A binder at this site has to cover small patches of leucine and alanine, spread over helices and loops, while accommodating the acidic and basic side chains around them. The target was an HTH cro/C1-type domain-containing protein, and the binder was a nanobody. All structures here were modeled, so every effect on binding is a prediction rather than a measurement.

Target sequence: MSISYKRLWKLLIDRDMKKKDLIEASGISTASMAKLGRGDNITTEVLLKICKALDCELEDIMEIDRG

Starting nanobody: QVQLVESGGGVVQPGRSLRLSCAASGFTSRIRRMGWYRQAPGKQRELVARIRIITDRANYADSVKGRFTISRDNSKNTMYLQMNSLKPEDTAVYYCAAVVLIALLVGEEYWGQGTQVTVSS

This is the structural model for those sequences.
């Protein structure tokens, strides 16, 4: 079992938003963005900043990948 | 800044339909939420319908569920409220509103001037 951020990438694509646009809106670091892109462990603080920047819920950007 | 202009209000008989439009201009790329509010004489302003721009999730007041539909045209930065099966109690001034990110994680509300909807026989 792992966490997938595929939903986040789809939202950005559907809205023609680049990763830099998300960084600018959310204030997360480029290091955090790189971790997010690799699917590495991400703090809940980073996730909440993204949700606030996108006006969405956690389930809109992530899901459990059950394999 | 963002400017919001409503249109589509009018006088109609009960049971009829109206479609309100809200055109957004200015720094529209930072709009995160749009909605319709209404205020009847002697009453407080109330939420009618709201849409979250990134996810396209919509929420409705119980009094309008099943009769009203909020939608938007992303290419025109325009939001709509389709109002079906109108009742006299829907009579109000309808306001378009938007929440816009103006700084890092800071939102600001912008409001239109309002459009009158009157439902009477």
């Amino acid at each position: 079992m792992s966490i997938s951020y595929k939903r986040l990438w789809k939202l950005l694509i559907d809205r023609d938003m680049k990763k830099k646009d998300l960084i600018e809106a959310s204030g997360i670091s480029t290091a955090s963005m790189a971790k997010l892109g690799r699917g590495d462990n991400i703090t809940t603080e980073v996730l909440l900043k993204i949700c606030k920047a996108l006006d969405c819920e956690l389930e809109d950007i992530m899901e459990i990948d059950r394999g | 800044q963002v400017q919001l202009v409503e249109s589509g209000g009018g006088v109609v008989q009960p049971g009829r339909s109206l479609r309100l439009s809200c055109a957004a201009s200015g720094f529209t790329s930072r709009i995160r939420r749009m909605g319709w509010y209404r205020q009847a004489p002697g009453k407080q302003r109330e939420l009618v319908a709201r849409i979250r721009i990134i996810t396209d999730r919509a929420n409705y007041a119980d009094s309008v569920k099943g009769r009203f539909t909020i939608s938007r045209d992303n290419s025109k930065n325009t939001m709509y409220l389709q109002m079906n099966s109108l009742k006299p109690e829907d009579t109000a001034v309808y306001y378009c509103a938007a929440v816009v990110l103006i700084a890092l994680l800071v939102g600001e509300e912008y409001w239109g001037q309002g459009t009158q909807v009157t439902v009477s026989s």

Numbering runs sequentially along each chain, without an antibody scheme. At the start, binder R33 in CDR1 and R52 and R57 in CDR2 formed salt bridges with target D55, E57 and D60, respectively. Binder I54 lay against target L11, R15 and L54, while CDR3 leucines covered target S26, G27, K49, K52 and A53.

## Step 1: I54→Y and R57→K

With the CDR2 mutations I54→Y and R57→K, the design ranked far lower than the start, and both were dropped. Binder I54 had occupied a largely nonpolar patch, and R57 had paired with target D60. Tyrosine may have been too bulky, or lysine a poorer partner for the acid, but the variant could not be placed reliably on the target.

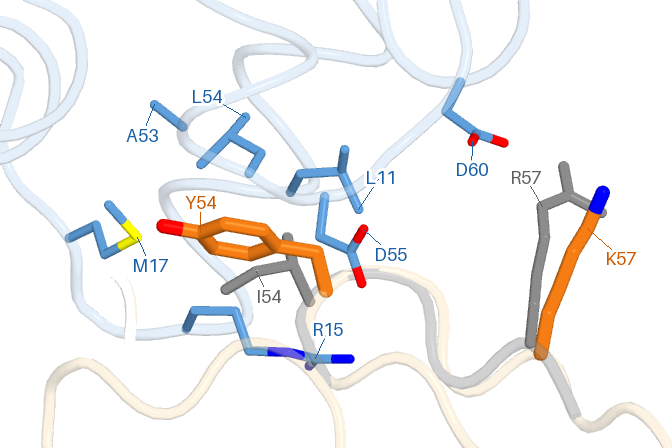
I54→Y and R57→K laid onto the earlier pose near target L11, R15, L54 and D60, with old side chains gray, new ones orange and target residues blue. The close-ups each come from a single predicted structure, whose polar contacts are dashed; only those that persist from model to model count as bonds in the text.

## Step 2: R32→K and I54→V

R32→K in CDR1 and I54→V in CDR2 made predicted affinity fall sharply, so the starting design stayed. Binder R32 had hydrogen-bonded to the backbone of target A53 and, like binder I54, touched target L54. No dependable binding pose emerged. Both mutations preserved chemical class, which suggests that reach or shape mattered at one or both positions.

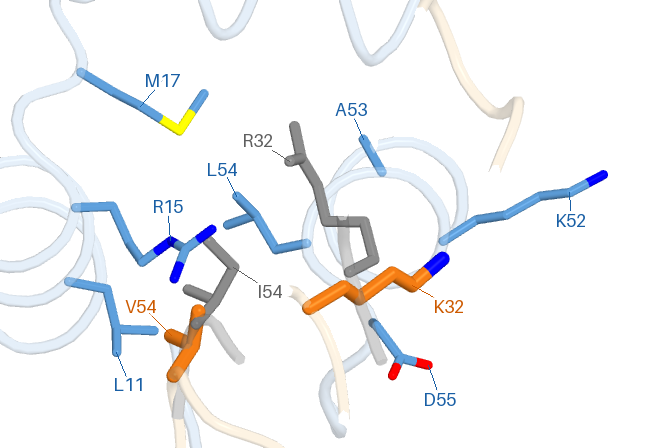
R32→K and I54→V beside target L11, R15, A53 and L54.

## Step 3: V99→L and L104→P

The CDR3 pair V99→L and L104→P ranked higher and was carried forward. Position 99 made no lasting target contact with either side chain. Binder L104 had rested on target S26 and G27, whereas proline only grazed target E24, A25 and G27. Next door, binder L105 gained a hydrogen bond from its backbone to that of target A25. Proline may have shaped the loop to allow this bond, although an indirect effect of L99 was also possible.

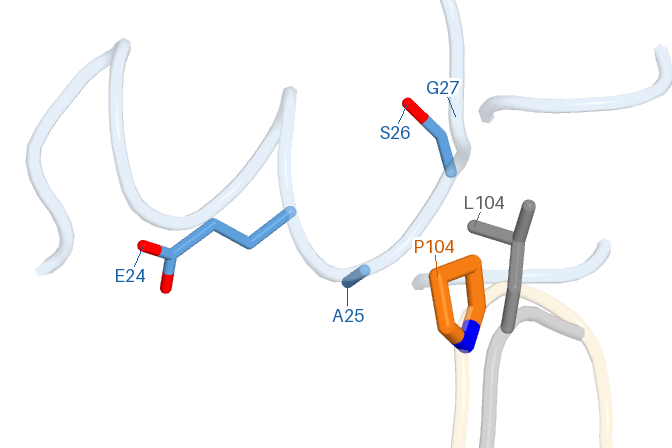
L104→P beside target E24, A25, S26 and G27.

## Step 4: L105→D and G107→L

After L105→D and G107→L in CDR3, predicted affinity rose, and this became the best design so far. Aspartate gave up leucine's contacts with target S26 and A53 but kept those with K49 and the A25 backbone. It added a salt bridge and a backbone hydrogen bond to target K52, which the new L107 also leaned against where glycine had made no steady contact.

Elsewhere, binder P104 settled onto target E24, while target R15 lost both its salt bridge to binder D56 and its closeness to the like-charged framework R72. Fuller engagement of target K52 plausibly helped, but neither mutation could be credited alone.

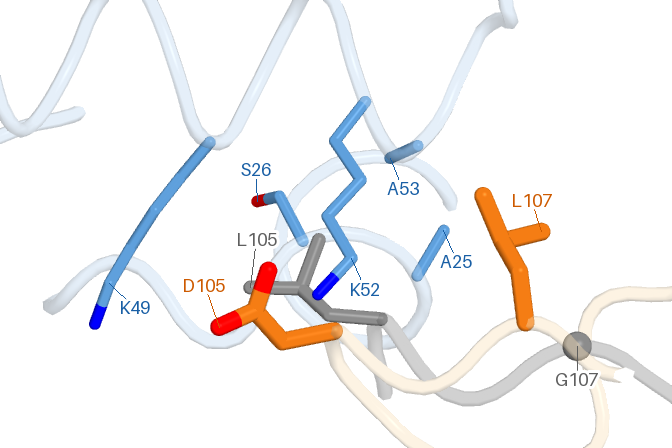
L105→D and G107→L near target A25, K49, K52 and A53.

## Step 5: T55→V and A58→I

T55→V and A58→I in CDR2 gave a higher-ranking design, and both were kept. Binder T55 had touched only target D60, while valine also reached L11 and C56. Replacing a hydroxyl with a methyl may have suited this partly nonpolar surface. Position 58 had no steady target contact before or after, so any contribution was presumably indirect. The gain came despite binder R32 losing contact with target L54, and binder I54 no longer packing against target R15.

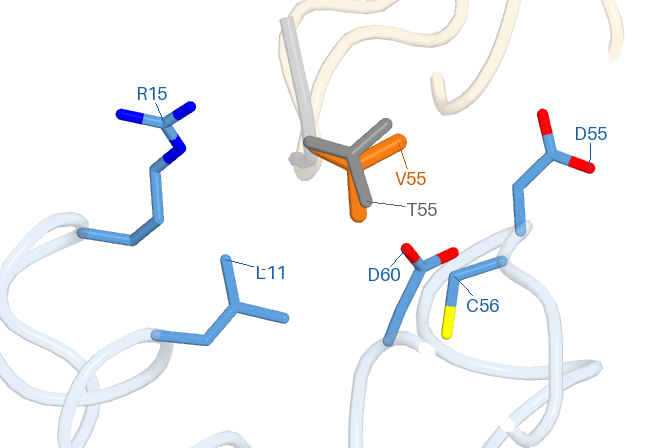
T55→V among target L11, C56 and D60.

## Step 6: R32→H and R52→H

Combining R32→H in CDR1 with R52→H in CDR2 ranked far lower than the best design so far, and the pair was discarded. Binder R32 had bonded to the target A53 backbone, while R52 had lain along target D55 and paired with E57. Histidine is shorter and mostly uncharged, so it probably could not fill one or both roles. The modeled complex was too uncertain to show new contacts.

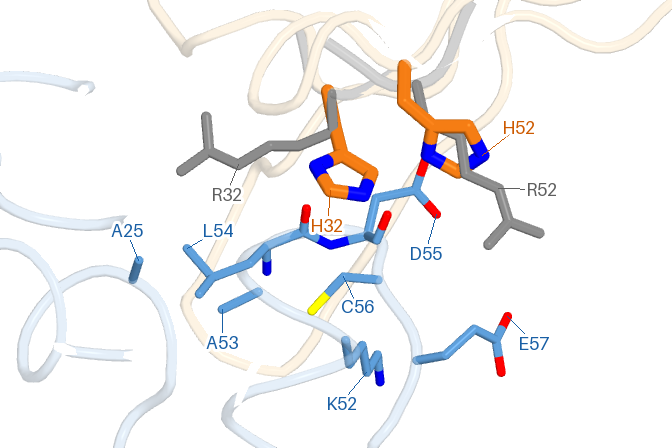
R32→H and R52→H laid onto the earlier pose near target A53, D55 and E57.

## Step 7: R33→I and L107→I

With R33→I in CDR1 and L107→I in CDR3, predicted affinity fell steeply, and neither was kept. Binder R33 had formed a salt bridge with target D55, and L107 had touched target K52. Removing the charge was the larger chemical change and the likelier cause, though there was no trustworthy pose to support that reading.

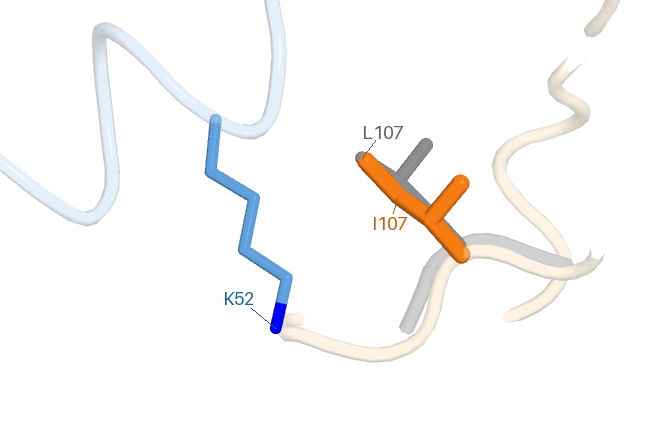
L107→I laid onto the earlier pose beside target K52.

## Step 8: D105→L and L107→P

The CDR3 mutations D105→L and L107→P ranked lower and were set aside. Leucine recovered contacts with target S26 and A53 and kept the A25 backbone bond. It still touched target K52, but without the salt bridge or hydrogen bond, and proline at 107 lost hold of that lysine. Packing also shifted at binder R32, R33, I54 and L101. The extra nonpolar contact apparently did not make up for a looser grip on target K52 or a loop constrained by proline.

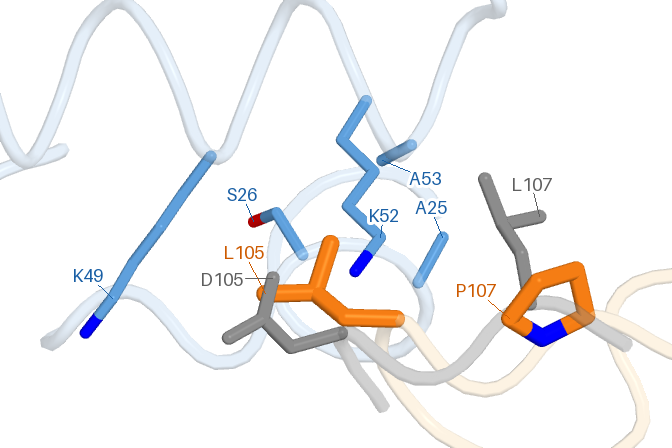
D105→L and L107→P near target S26, K49, K52 and A53.

## Step 9: D56→Q and L107→R

D56→Q in CDR2 and L107→R in CDR3 left predicted affinity about the same and were not adopted. Glutamine rested against target R15, which aspartate had only brushed. Arginine kept contact with target K52, bonded to its backbone and formed a salt bridge with target D55, while binder D105 also packed against that lysine. The added contacts brought no clear benefit, perhaps because exposed polar groups are already well satisfied by water.

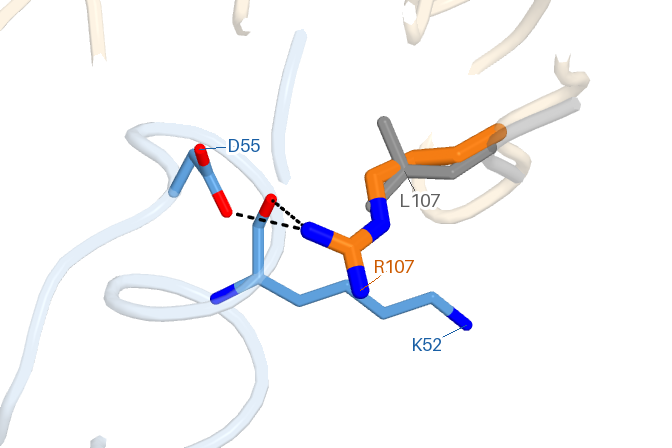
L107→R beside target K52 and D55.

## Step 10: I54→E and V55→W

The adjacent CDR2 mutations I54→E and V55→W ranked far lower and were rejected. Between them, binder I54 and V55 had covered target L11, L54, C56 and D60. The variant found no convincing placement. Burying a charge against leucines could explain that, as could forcing tryptophan into a space suited to valine.

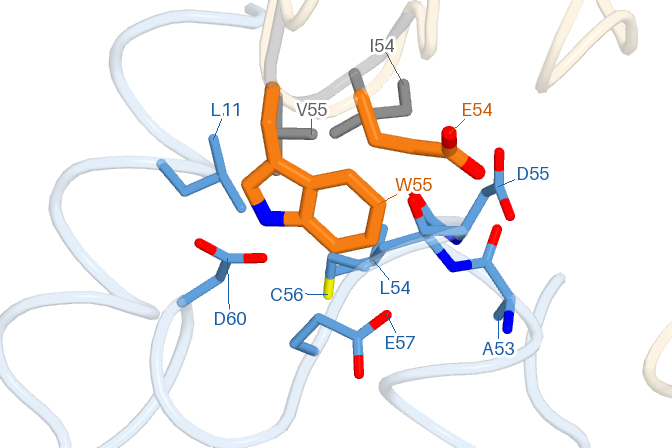
I54→E and V55→W laid onto the earlier pose near target L11, L54, C56 and D60.

## Step 11: D56→K and D105→G

A design with D56→K in CDR2 and D105→G in CDR3 ranked about level with the best design so far, which stayed in place. Lysine lay against target R15 despite their like charges. Glycine lost the contact with target K49 and the salt bridge to K52, yet kept the backbone hydrogen bonds to target A25 and K52. Unless the mutations offset each other, the backbone at 105 mattered more than its charge.

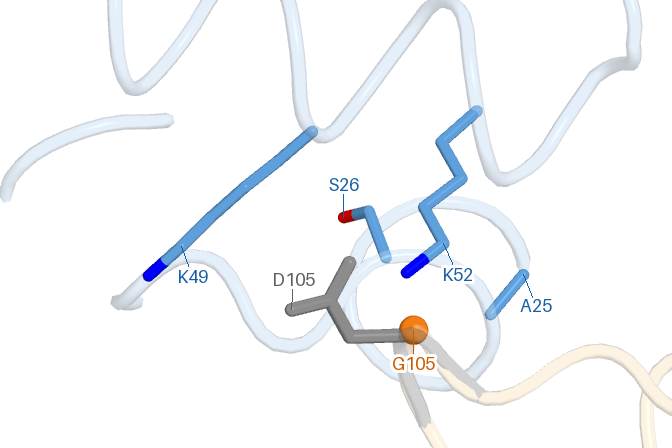
D105→G near target A25, S26, K49 and K52.

## Step 12: D56→A and L107→I

After D56→A in CDR2 and L107→I in CDR3, predicted affinity was essentially unchanged, and the pair was not carried forward. Alanine skimmed target R15 as aspartate had, and isoleucine took over leucine's contact with target K52. Tolerance of L107→I here pointed to R33→I as the main problem in step 7.

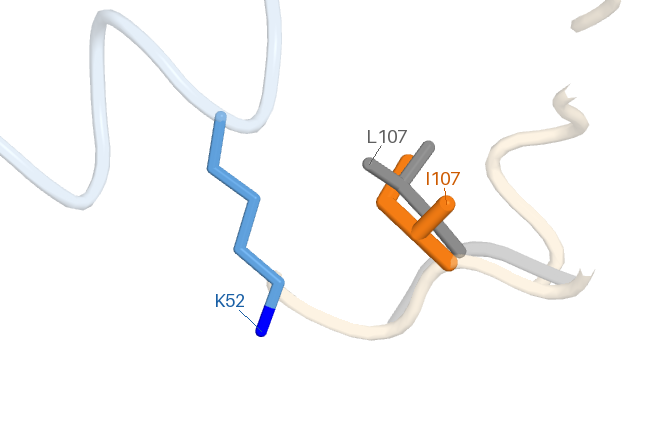
L107→I beside target K52.

## Step 13: L101→K and L107→Y

L101→K and L107→Y in CDR3 caused a large fall in predicted affinity and were dropped. Lysine stayed against target A25 and tyrosine against target K52, each adding a hydrogen bond to its partner's backbone. Binder R57 also gained a salt bridge with target E59. However, binder D105 lost its backbone bond to target A25, and binder P104 and R33 lost their packing against target E24 and D55, respectively. The new side chains may have unseated the loop, though the contacts did not fully explain so large a fall.

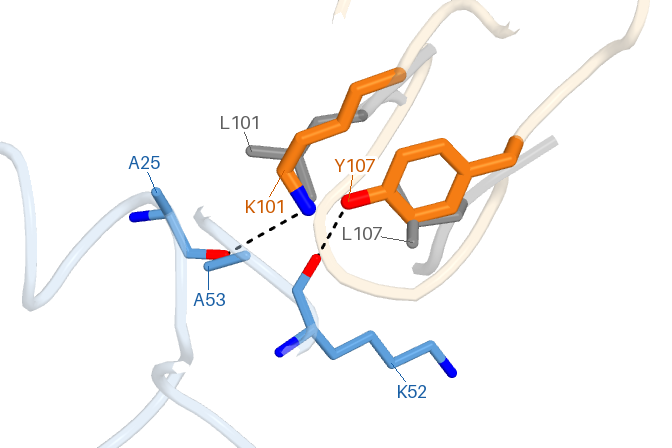
L101→K and L107→Y near target A25, K52 and A53.

## Step 14: R52→L and V55→A

Carrying R52→L and V55→A in CDR2, the variant ranked far lower and was abandoned. Leucine could not replace the salt bridge from binder R52 to target E57, and alanine offered less surface than valine to target L11, C56 and D60. Either loss could have been responsible, as the modeled pose was unreliable.

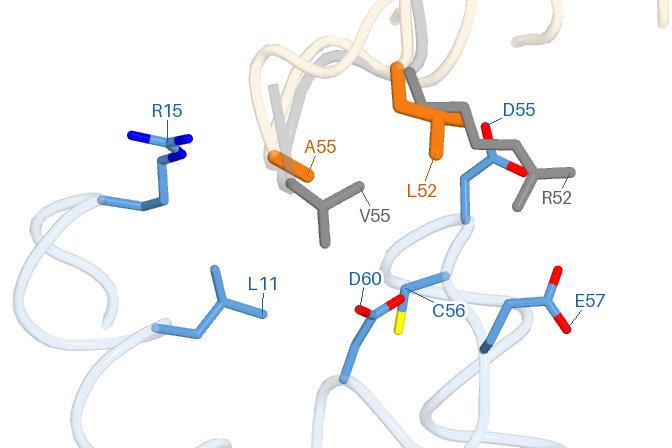
R52→L and V55→A laid onto the earlier pose near target L11, C56, E57 and D60.

## Step 15: R33→Y and R57→Y

When R33→Y in CDR1 was paired with R57→Y in CDR2, predicted affinity fell a long way, and both arginines were retained. They had formed salt bridges with target D55 and D60, which neutral tyrosines cannot do. Lost charge pairing was a likely cause, although no credible complex was available to inspect.

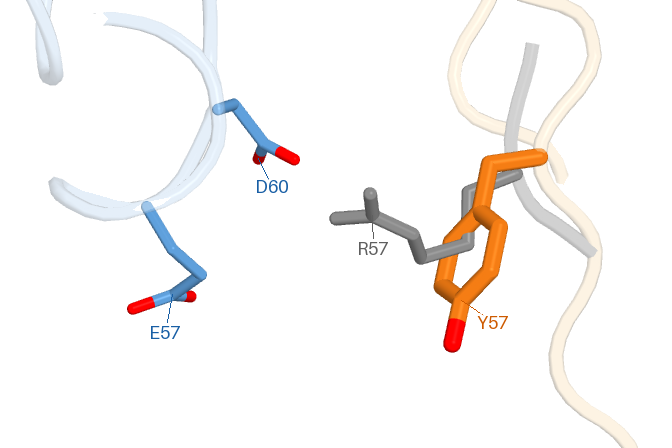
R57→Y laid onto the earlier pose beside target E57 and D60.

## Step 16: R32→Y and R52→F

R32→Y in CDR1 and R52→F in CDR2 ranked far lower, leaving the best design so far unchanged. The arginines had reached the target A53 backbone and the E57 carboxylate. As with histidine, rings at these positions left the binding pose unresolved, suggesting that one or both needed arginine's flexible reach or charge.

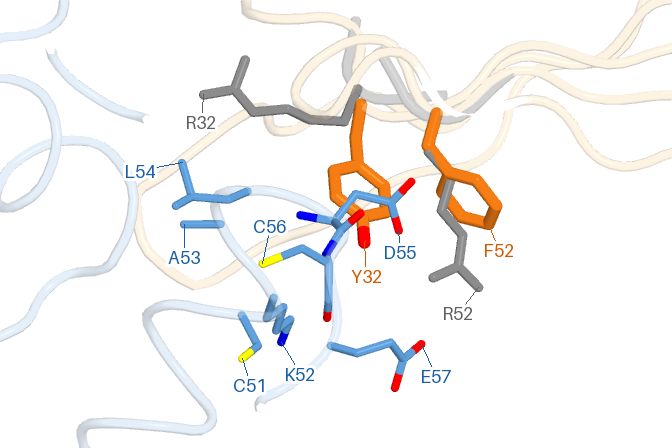
R32→Y and R52→F laid onto the earlier pose near target A53, D55 and E57.

## The resulting design

The best design overall came from step 5 and ranked far higher than the start, with a confidently predicted interface. It carried T55→V, A58→I, V99→L, L104→P, L105→D and G107→L.

Final nanobody: QVQLVESGGGVVQPGRSLRLSCAASGFTSRIRRMGWYRQAPGKQRELVARIRIIVDRINYADSVKGRFTISRDNSKNTMYLQMNSLKPEDTAVYYCAALVLIAPDVLEEYWGQGTQVTVSS

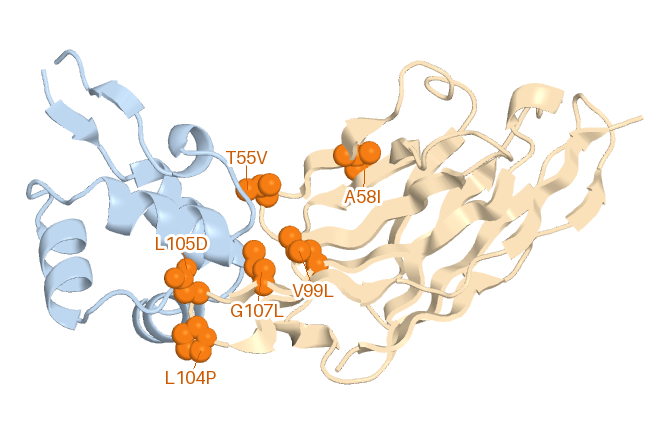
The whole final complex, with the target pale blue, the binder pale orange and side chains that differ from the start as orange spheres.

## What this target wants

The predictions favored arginines at binder 33, 52 and 57, facing target D55, E57 and D60, and another at 32 for the target A53 backbone. Beside them, they favored modest branched side chains, binder I54 and V55, over target L11, L54 and C56. Because mutations came in pairs, these individual preferences remain inferences.

In CDR3, the predictions favored proline at 104, a backbone at 105 able to bond to target A25 and K52, and leucine, isoleucine or arginine at 107 against that lysine. Aspartate or glycine served at binder 105, and binder 56 tolerated acidic, neutral and basic side chains.

The predictions argued against replacing the interface arginines, resizing or charging binder 54, and putting alanine or tryptophan at binder 55. They also disfavored D105→L with L107→P and, more strongly, L101→K with L107→Y, which gained polar contacts but lost the backbone pairing with target A25.